Substitutions in a minibinder against bacterial HU

The target is the bacterial DNA-binding protein HU.

Target sequence: MNKSDLIVAMAEVGEISKAAAERILDCFLSKVTESLLRDESVTLSGFGTFSVTSRAGRKGRNPLTGESIDIPAKRVPKFKPGRELKNTISSSGAAASGSITSGTITGGAASGTITK

Starting binder sequence: SNSEEFRRRLERMADRLVSDIEEARKKGDKRRLDKLFIEGGALIIMLLFNGQYRPAKRLIRALAKI

Co-folded model of the target and the binder:
């Protein structure tokens, strides 16, 4: 499932336009990003926690010369899944491990009649 | 069962968020609306994955009004 698929699902379930669904999704992503840029964790009850963690700087090596190079410290986003999200995934996939791939009904409406 | 209780908990969370969103809109509390938007977006995704379309619809429509 990609962003486009999620927009379609939200529009259909919510009975709103795809443009409105896209705006909601984009706004959600933007607000999460803004919070992380301010070093604020985003704790979403039942879903998980978005946060920023620092990776320490370290020494690397130029593979061509063997010369030591500095790899600067950087900030990286982290997501820690919450208990409710883990339960949701566990429950929905109980009948088939690898249930994400159970989209074996991949041959959906392949009758796209694009004559041109 | 634990699965049924979990689904009810998600629905209760959705109903609470819908109510909170409506309240924050009436007050013009933009900072709270931002937080509720984030929580709502995440919960919508969980509800859709779990097939709980009725509470998802209510929450999607509440966010659409912001």
């Amino acid at each position: 499932m990609n962003k486009s698929d999620l927009i379609v699902a939200m529009a259909e379930v919510g009975e709103i336009s795809k443009a409105a669904a896209e705006r909601i999704l984009d706004c959600f992503l933007s607000k999460v990003t803004e919070s992380l840029l301010r070093d604020e964790s985003v704790t979403l009850s039942g879903f998980g926690t978005f946060s920023v963690t620092s990776r320490a700087g370290r020494k690397g090596r130029n593979p061509l010369t063997g010369e030591s190079i500095d790899i600067p410290a950087k900030r990286v986003p982290k997501f820690k899944p919450g208990r409710e999200l883990k339960n949701t995934i566990s429950s929905s996939g109980a009948a088939a491990s690898g249930s994400i791939t159970s989209g074996t009904i991949t041959g959906g409406a392949a009758s796209g009649t694009i004559t041109k | 069962s634990n699965s049924e209780e979990f689904r009810r908990r998600l629905e209760r969370m959705a109903d609470r968020l819908v109510s909170d969103i409506e309240e924050a809109r009436k007050k013009g509390d933009k900072r709270r609306l931002d937080k509720l938007f984030i929580e709502g977006g995440a919960l919508i995704i969980m509800l859709l994955f779990n097939g709980q379309y009725r509470p998802a619809k209510r929450l999607i429509r509440a966010l659409a009004k912001i």

All structures and outcomes described here are computed predictions, untested by experiment.

The first mutant changes binder Leu10 to Arg and Glu39 to Gln, and it scores above the starting design. Leu10, in helix 1, has no lasting contact with HU, whereas the arginine forms a salt bridge with target Glu84. In helix 2, Glu39 only grazes target Leu44, but the glutamine, whose amide can donate a hydrogen bond, makes one to the backbone of target Thr43. Either new interaction could explain the gain. Both substitutions are kept, and this mutant becomes the incumbent, the best design so far and the base for further changes.

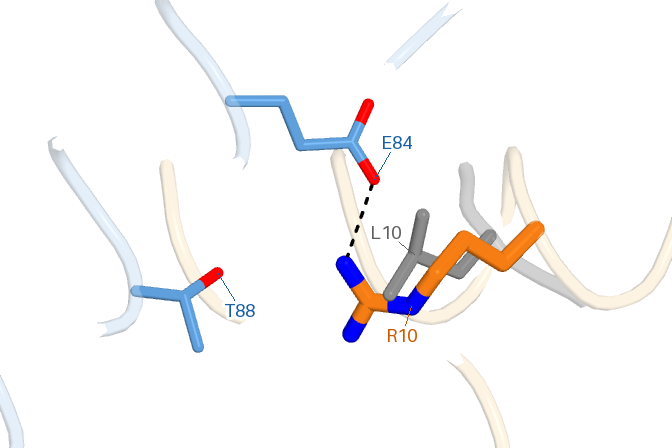
Leu10 to Arg beside target Glu84 and Thr88, with the old side chain gray, the new one orange and target residues blue. Dashes in these pictures mark polar contacts in a single prediction; the text counts only contacts that most of the models share.

Changing Asp34 to Lys, Lys57 to His and Ile66 to Glu gives a mutant that ranks far worse than the incumbent. Binder Asp34 normally pairs with target Lys31, and binder Lys57 with target Glu15, while the terminal Ile66 only brushes target Arg23. The mutant cannot be placed reliably on HU. A likely cause is disruption of both salt bridges, since Lys34 would face a like charge and histidine is mostly neutral.

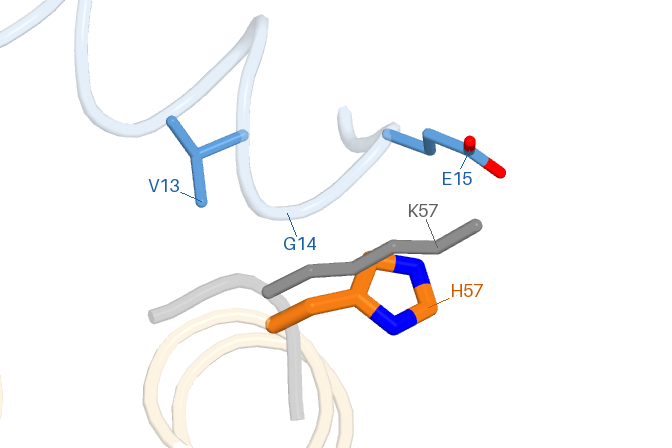
Lys57 to His, with target Val13, Gly14 and Glu15.

With Phe6 to Pro, Ala56 to Gly and Leu63 to Ala, the design is predicted to bind worse. Phe6 lies against target Glu84 and Asn87, but proline hardly reaches Glu84. In helix 3, position 56 stays marginal to target Val13, and position 63 still meets target Ile24. Several helix 2 contacts also disappear, although binder Leu48 gains one with target Ala9. Proline and glycine both tend to destabilize helices, which may add to the cost of lost packing.

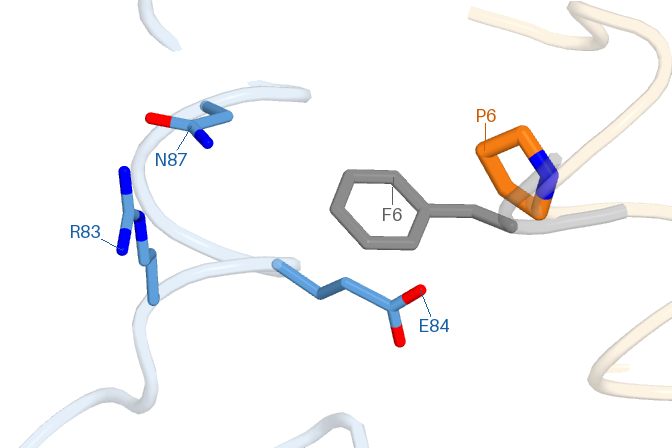
Phe6 to Pro, with target Arg83, Glu84 and Asn87.

The next mutant combines Asp34 to Thr, Phe37 to Tyr and Ile60 to Arg, and scores far below the incumbent. No dependable complex emerges, so only the old contacts offer clues. Binder Ile60 nestles among target Met10, Val13, Gly14 and Ile16, a largely nonpolar patch that probably accommodates a charged arginine poorly. Threonine also forfeits the salt bridge to target Lys31, and tyrosine adds a hydroxyl to a ring lying against target Ile24, Cys27, Phe28 and Lys31.

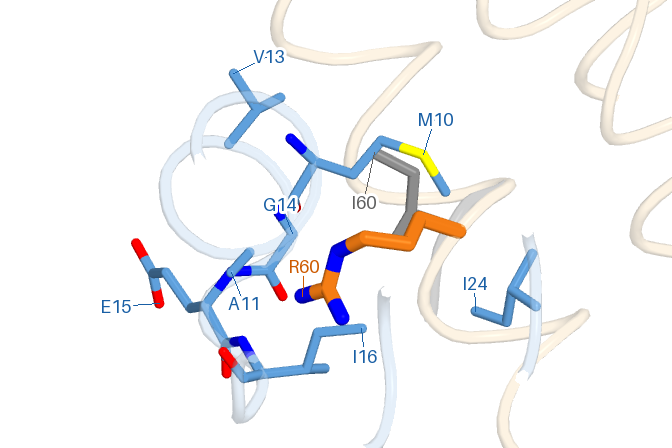
Ile60 to Arg, overlaid on the incumbent's pose, with target Met10, Val13, Gly14 and Ile16.

Phe6 to Lys, Lys57 to Glu and Arg61 to Val together yield what is expected to be a much weaker binder. In the incumbent, Lys57 pairs with target Glu15, and Arg61 hydrogen-bonds to the backbone of target Gly14 and Glu15, where a helix gives way to a loop. Glutamate would repel Glu15, and a valine side chain cannot donate hydrogen bonds. These changes, along with removal of the Phe6 ring, may be why the mutant has no well-defined position on HU.

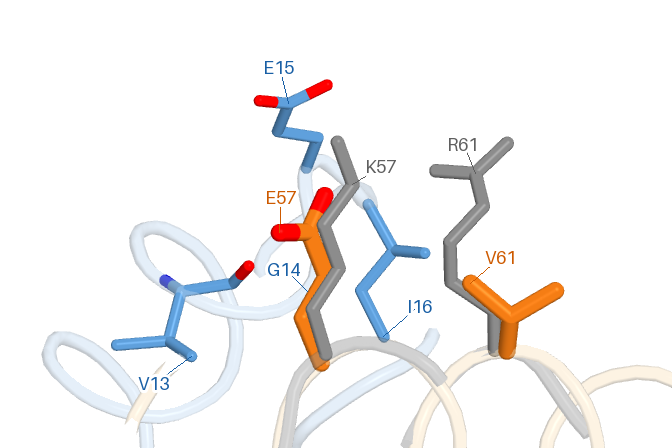
Lys57 to Glu and Arg61 to Val, overlaid on the incumbent's pose, with target Val13, Gly14, Glu15 and Ile16.

A single substitution in helix 2, Phe37 to Ser, ranks worse than the incumbent. The phenylalanine spans target Ile24, Cys27, Phe28 and Lys31, whereas serine only skims Cys27 and Phe28. Binder Ile45 also loses touch with target Phe47. Here the loss can be assigned to one substitution, and it suggests that a small polar side chain leaves too much of this hydrophobic helix face uncovered.

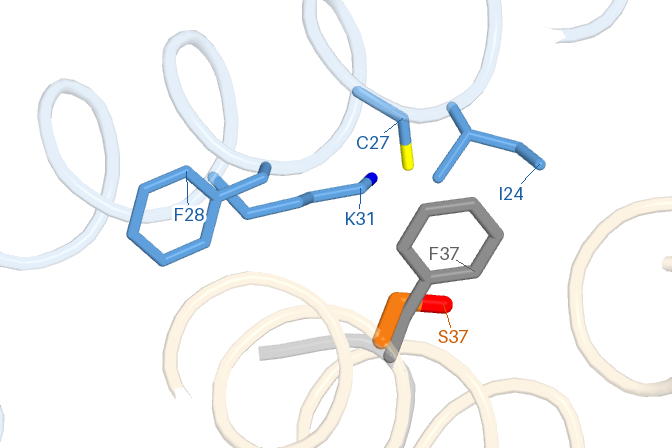
Phe37 to Ser, with target Ile24, Cys27, Phe28 and Lys31.

A mutant carrying Gln39 to Glu, Met46 to Glu and Tyr53 to Lys is predicted to bind far worse. Its placement is too uncertain for new contacts to be read. Binder Met46 rests against target Phe47, Glu84 and Leu85, so glutamate there would meet both nonpolar groups and a like charge. Restoring Glu39 removes the amide that bonds to target Thr43, and Lys53 replaces a ring that covers target Val13. The added acids are plausible culprits, though neither is tested alone.

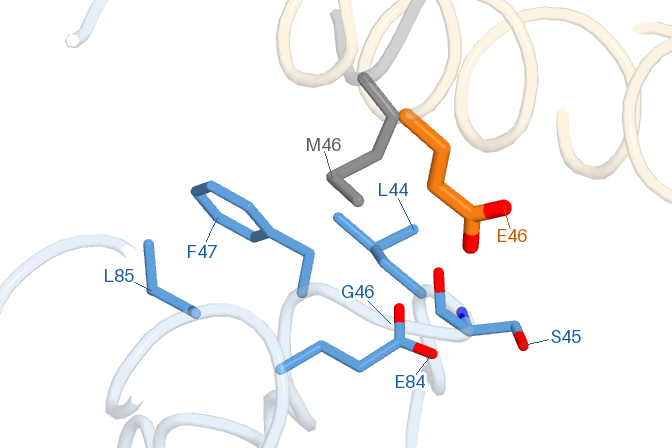
Met46 to Glu, with target Leu44, Phe47, Glu84 and Leu85.

Changing Phe6 to Arg, Leu48 to Trp and Lys57 to Tyr puts the design far below the incumbent, with no trustworthy model of the complex. Binder Leu48 and Lys57 both adjoin target Val13, where bulky aromatic replacements may not fit. Tyrosine also lacks the charge that pairs with target Glu15. Arg6 might in principle attract target Glu84, but any such benefit is hidden in this combination.

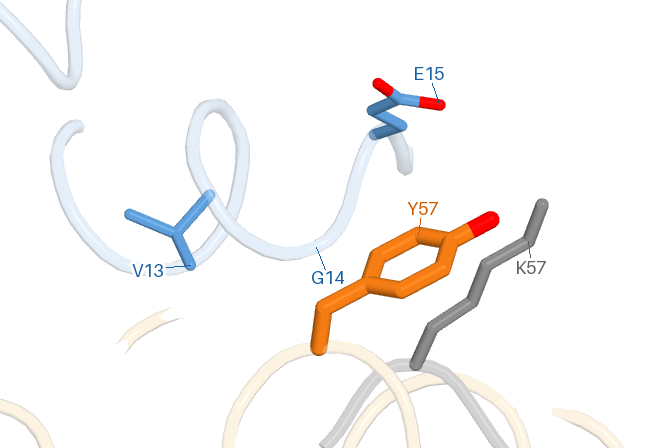
Lys57 to Tyr, with target Val13, Gly14 and Glu15.

The pair Arg9 to Glu and Leu48 to Val ranks far worse. In the incumbent, Arg9 hydrogen-bonds to target Ser45 and forms a salt bridge with target Glu84, so reversing its charge probably turns attraction into repulsion. Valine is shorter than leucine and less suited to a helix, and may fall short of target Val13. Neither effect can be inspected, because the mutant finds no convincing place on HU.

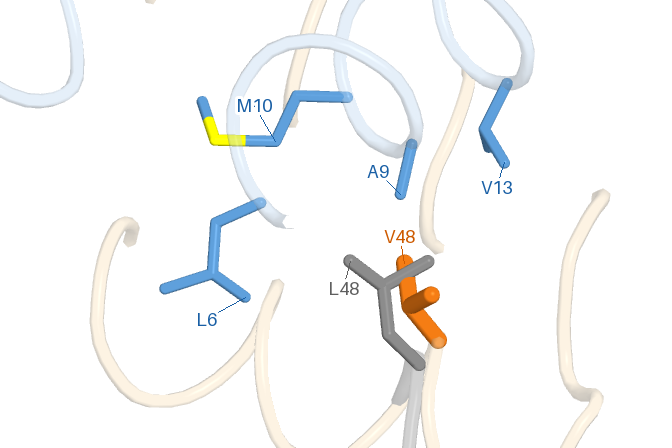
Leu48 to Val, with target Leu6, Ala9, Met10 and Val13.

With Arg61 to Ser alone, in helix 3, the mutant is expected to be a weaker binder. The arginine's hydrogen bonds to the backbone of target Gly14 and Glu15 vanish, leaving serine in faint contact with Gly14. Binder Ala64 and Ile45 lose their packing against target Ile16 and Phe47, respectively, although binder Gln39 gains contact with target Leu44. Serine can donate a hydrogen bond but appears too short to deliver one here.

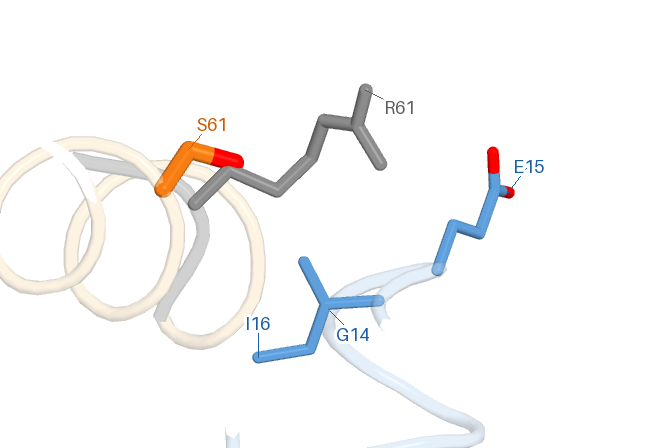
Arg61 to Ser, with target Gly14, Glu15 and Ile16.

Asn2 to Phe, at the start of helix 1, scores about level with the incumbent and is not adopted. Neither side chain makes sustained contact with HU. The contact between binder Ile45 and target Phe47 disappears here too, which suggests that its loss alone says little about an outcome.

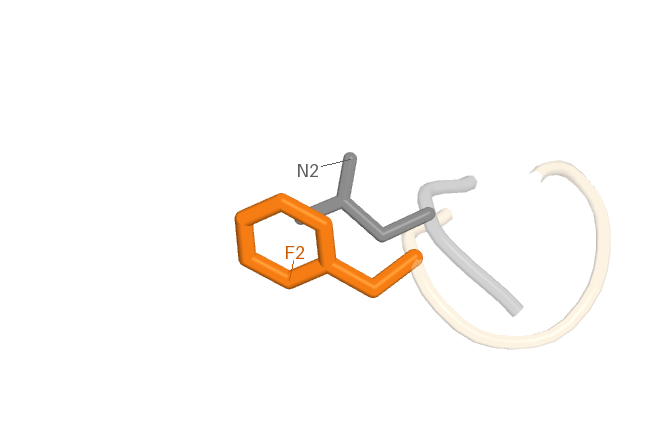
Asn2 to Phe, with no target residue near enough to be drawn.

Arg9 to Lys, Met46 to Glu and Ala64 to Leu produce a mutant that ranks far worse. It has no settled position on HU. Lysine keeps the charge of Arg9 but may not reproduce its bonds to target Ser45 and Glu84, while Glu46 again brings an acid toward target Phe47, Glu84 and Leu85. Binder Ala64 sits against target Ile16, with its backbone hydrogen-bonded to target Arg23, and leucine could be too large for so close an approach.

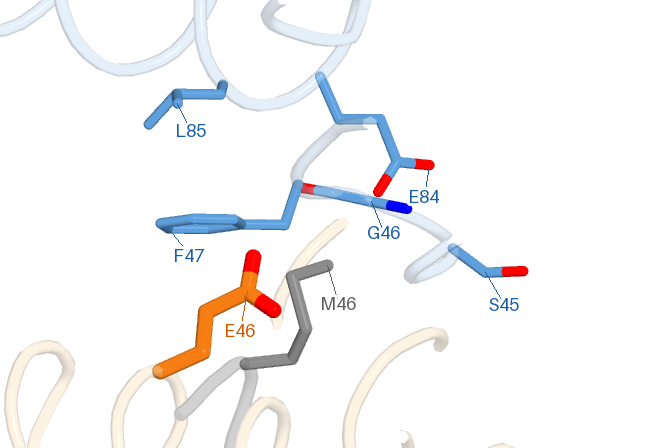
Met46 to Glu, with target Ser45, Gly46, Phe47, Glu84 and Leu85.

Combining Asn2 to Phe with Met13 to Arg and Phe37 to Leu gives a mutant that is predicted to bind better. Phe2 still has no steady partner. Met13 only brushes target Ser45, whereas Arg13 forms another salt bridge to target Glu84. Leu37 gives up target Ile24 and Lys31 but, unlike serine, stays packed against Cys27 and Phe28, and binder Gln39 settles against target Leu44. The new salt bridge is an appealing explanation, although its effect cannot be separated from the leucine's. All three substitutions pass into the new incumbent.

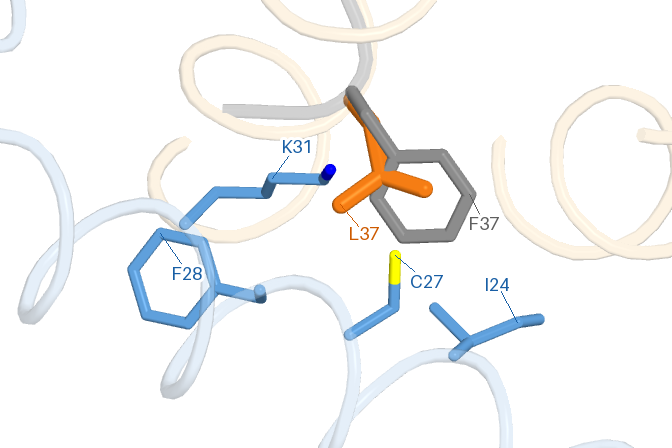
Phe37 to Leu, with target Ile24, Cys27, Phe28 and Lys31.

A mutant with Arg61 to Gln and Ala64 to Trp scores far below this new incumbent. Glutamine keeps the hydrogen bond to the backbone of target Gly14 but loses the one to Glu15, along with the positive charge. Tryptophan still meets target Ile16 and also reaches Ala20. The lost bond and the bulky ring may both carry a cost, but these modest contact changes do not fully explain so large a drop.

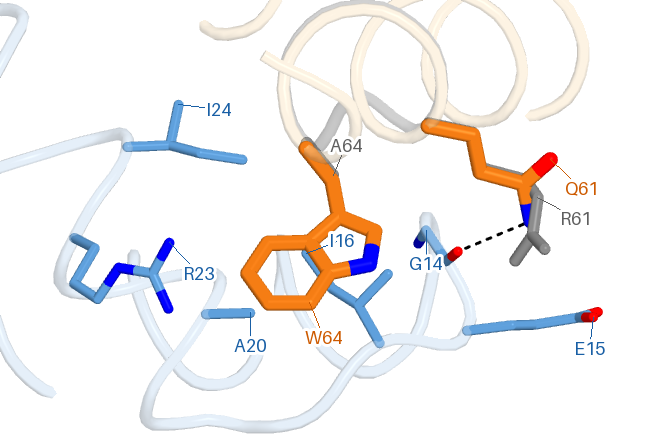
Ala64 to Trp and Arg61 to Gln, with target Gly14, Glu15, Ile16 and Ala20.

With Leu37 to Tyr and Ile60 to Arg, the design is expected to be a much weaker binder, and its position on HU is unresolved. Leu37 covers target Cys27 and Phe28, and Ile60 fills the patch around target Met10, Val13 and Ile16. Tyr37 and Arg60 now fare badly even with binder Asp34 intact, which suggests that at least one of these nonpolar sites rejects a larger, more polar side chain.

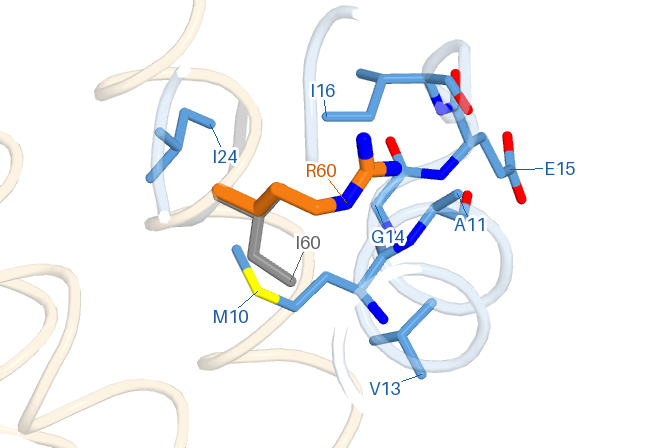
Ile60 to Arg, overlaid on the incumbent's pose, with target Met10, Val13, Ile16 and Ile24.

The single substitution Ile38 to Met, in helix 2, ranks better than the incumbent. Isoleucine rests only against target Lys31, whereas methionine also engages Phe28 and Val32. Its longer, unbranched and flexible side chain probably follows the nonpolar face of this target helix more closely. The mutant becomes the incumbent.

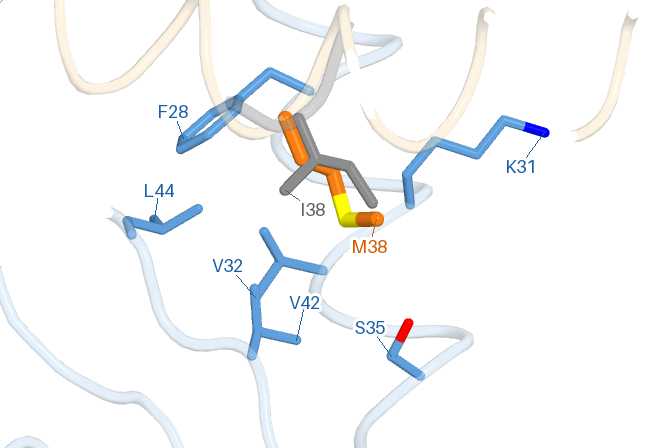
Ile38 to Met, with target Phe28, Lys31 and Val32.

Gly41 to Val, Tyr53 to Lys and Lys65 to Leu together score above the incumbent. Gly41, in helix 2, scarcely meets target Phe28, while valine supplies a nonpolar side chain that sits against the ring. In helix 3, Lys53 keeps the tyrosine's contact with target Val13, and position 65 has no regular partner before or after. Filling the space beside Phe28 is a plausible source of the gain, though valine is not tested alone. All three substitutions are retained.

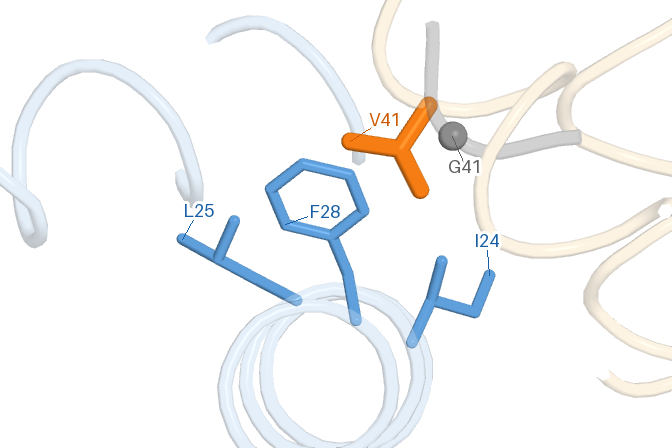
Gly41 to Val, with target Ile24, Leu25 and Phe28.

A mutant with Phe2 to Arg, Ile44 to Val and Ala64 to Lys is predicted to bind far worse, and yields no reliable complex. In the incumbent, Phe2 makes no lasting contact and Ile44 only grazes target Met10, but Ala64 lies directly against target Ile16. A long, charged lysine may not fit there. Leucine and tryptophan at this position also accompany large losses, although always alongside other substitutions.

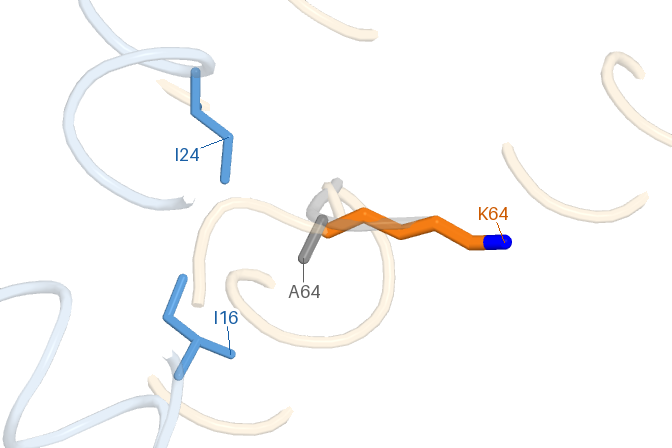
Ala64 to Lys, overlaid on the incumbent's pose, with target Ile16 and Ile24.

The best design overall is therefore the standing incumbent, which ranks far better than the start and has a confidently predicted interface. It carries Asn2 to Phe, Leu10 to Arg, Met13 to Arg, Phe37 to Leu, Ile38 to Met, Glu39 to Gln, Gly41 to Val, Tyr53 to Lys and Lys65 to Leu.

Final binder sequence: SFSEEFRRRRERRADRLVSDIEEARKKGDKRRLDKLLMQGVALIIMLLFNGQKRPAKRLIRALALI

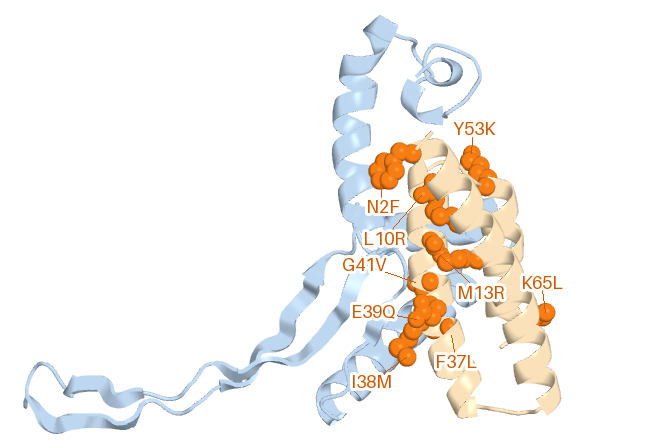
The whole final complex, with the target pale blue, the binder pale orange and side chains that differ from the start shown as orange spheres.

Against this surface of HU, the predictions favor a broad nonpolar core. In helix 2, binder Leu37, Met38 and Val41 gather around target Phe28, binder Ala42, Ile45 and Met46 meet target Phe47, and binder Leu48 covers target Val13. In helix 3, Ile60 and the small Ala64 lie against target Ile16, and Leu63 against target Ile24. Around this core they favor complementary charges: binder Arg10 and Arg13 for target Glu84, binder Asp34 for target Lys31, and binder Lys57 for target Glu15. Long hydrogen-bond donors suit the exposed target backbone, with binder Gln39 reaching Thr43 and Ser45, and binder Arg61 reaching Gly14 and Glu15.

The clearest things to avoid are short polar side chains at binder positions 37 and 61, where serine alone is predicted to weaken binding. With less certainty, because the substitutions come in groups, the predictions also disfavor acids at 9, 46 and 57, a positive charge at 34 or 60, bulk at 64, and proline or glycine introduced into the helices.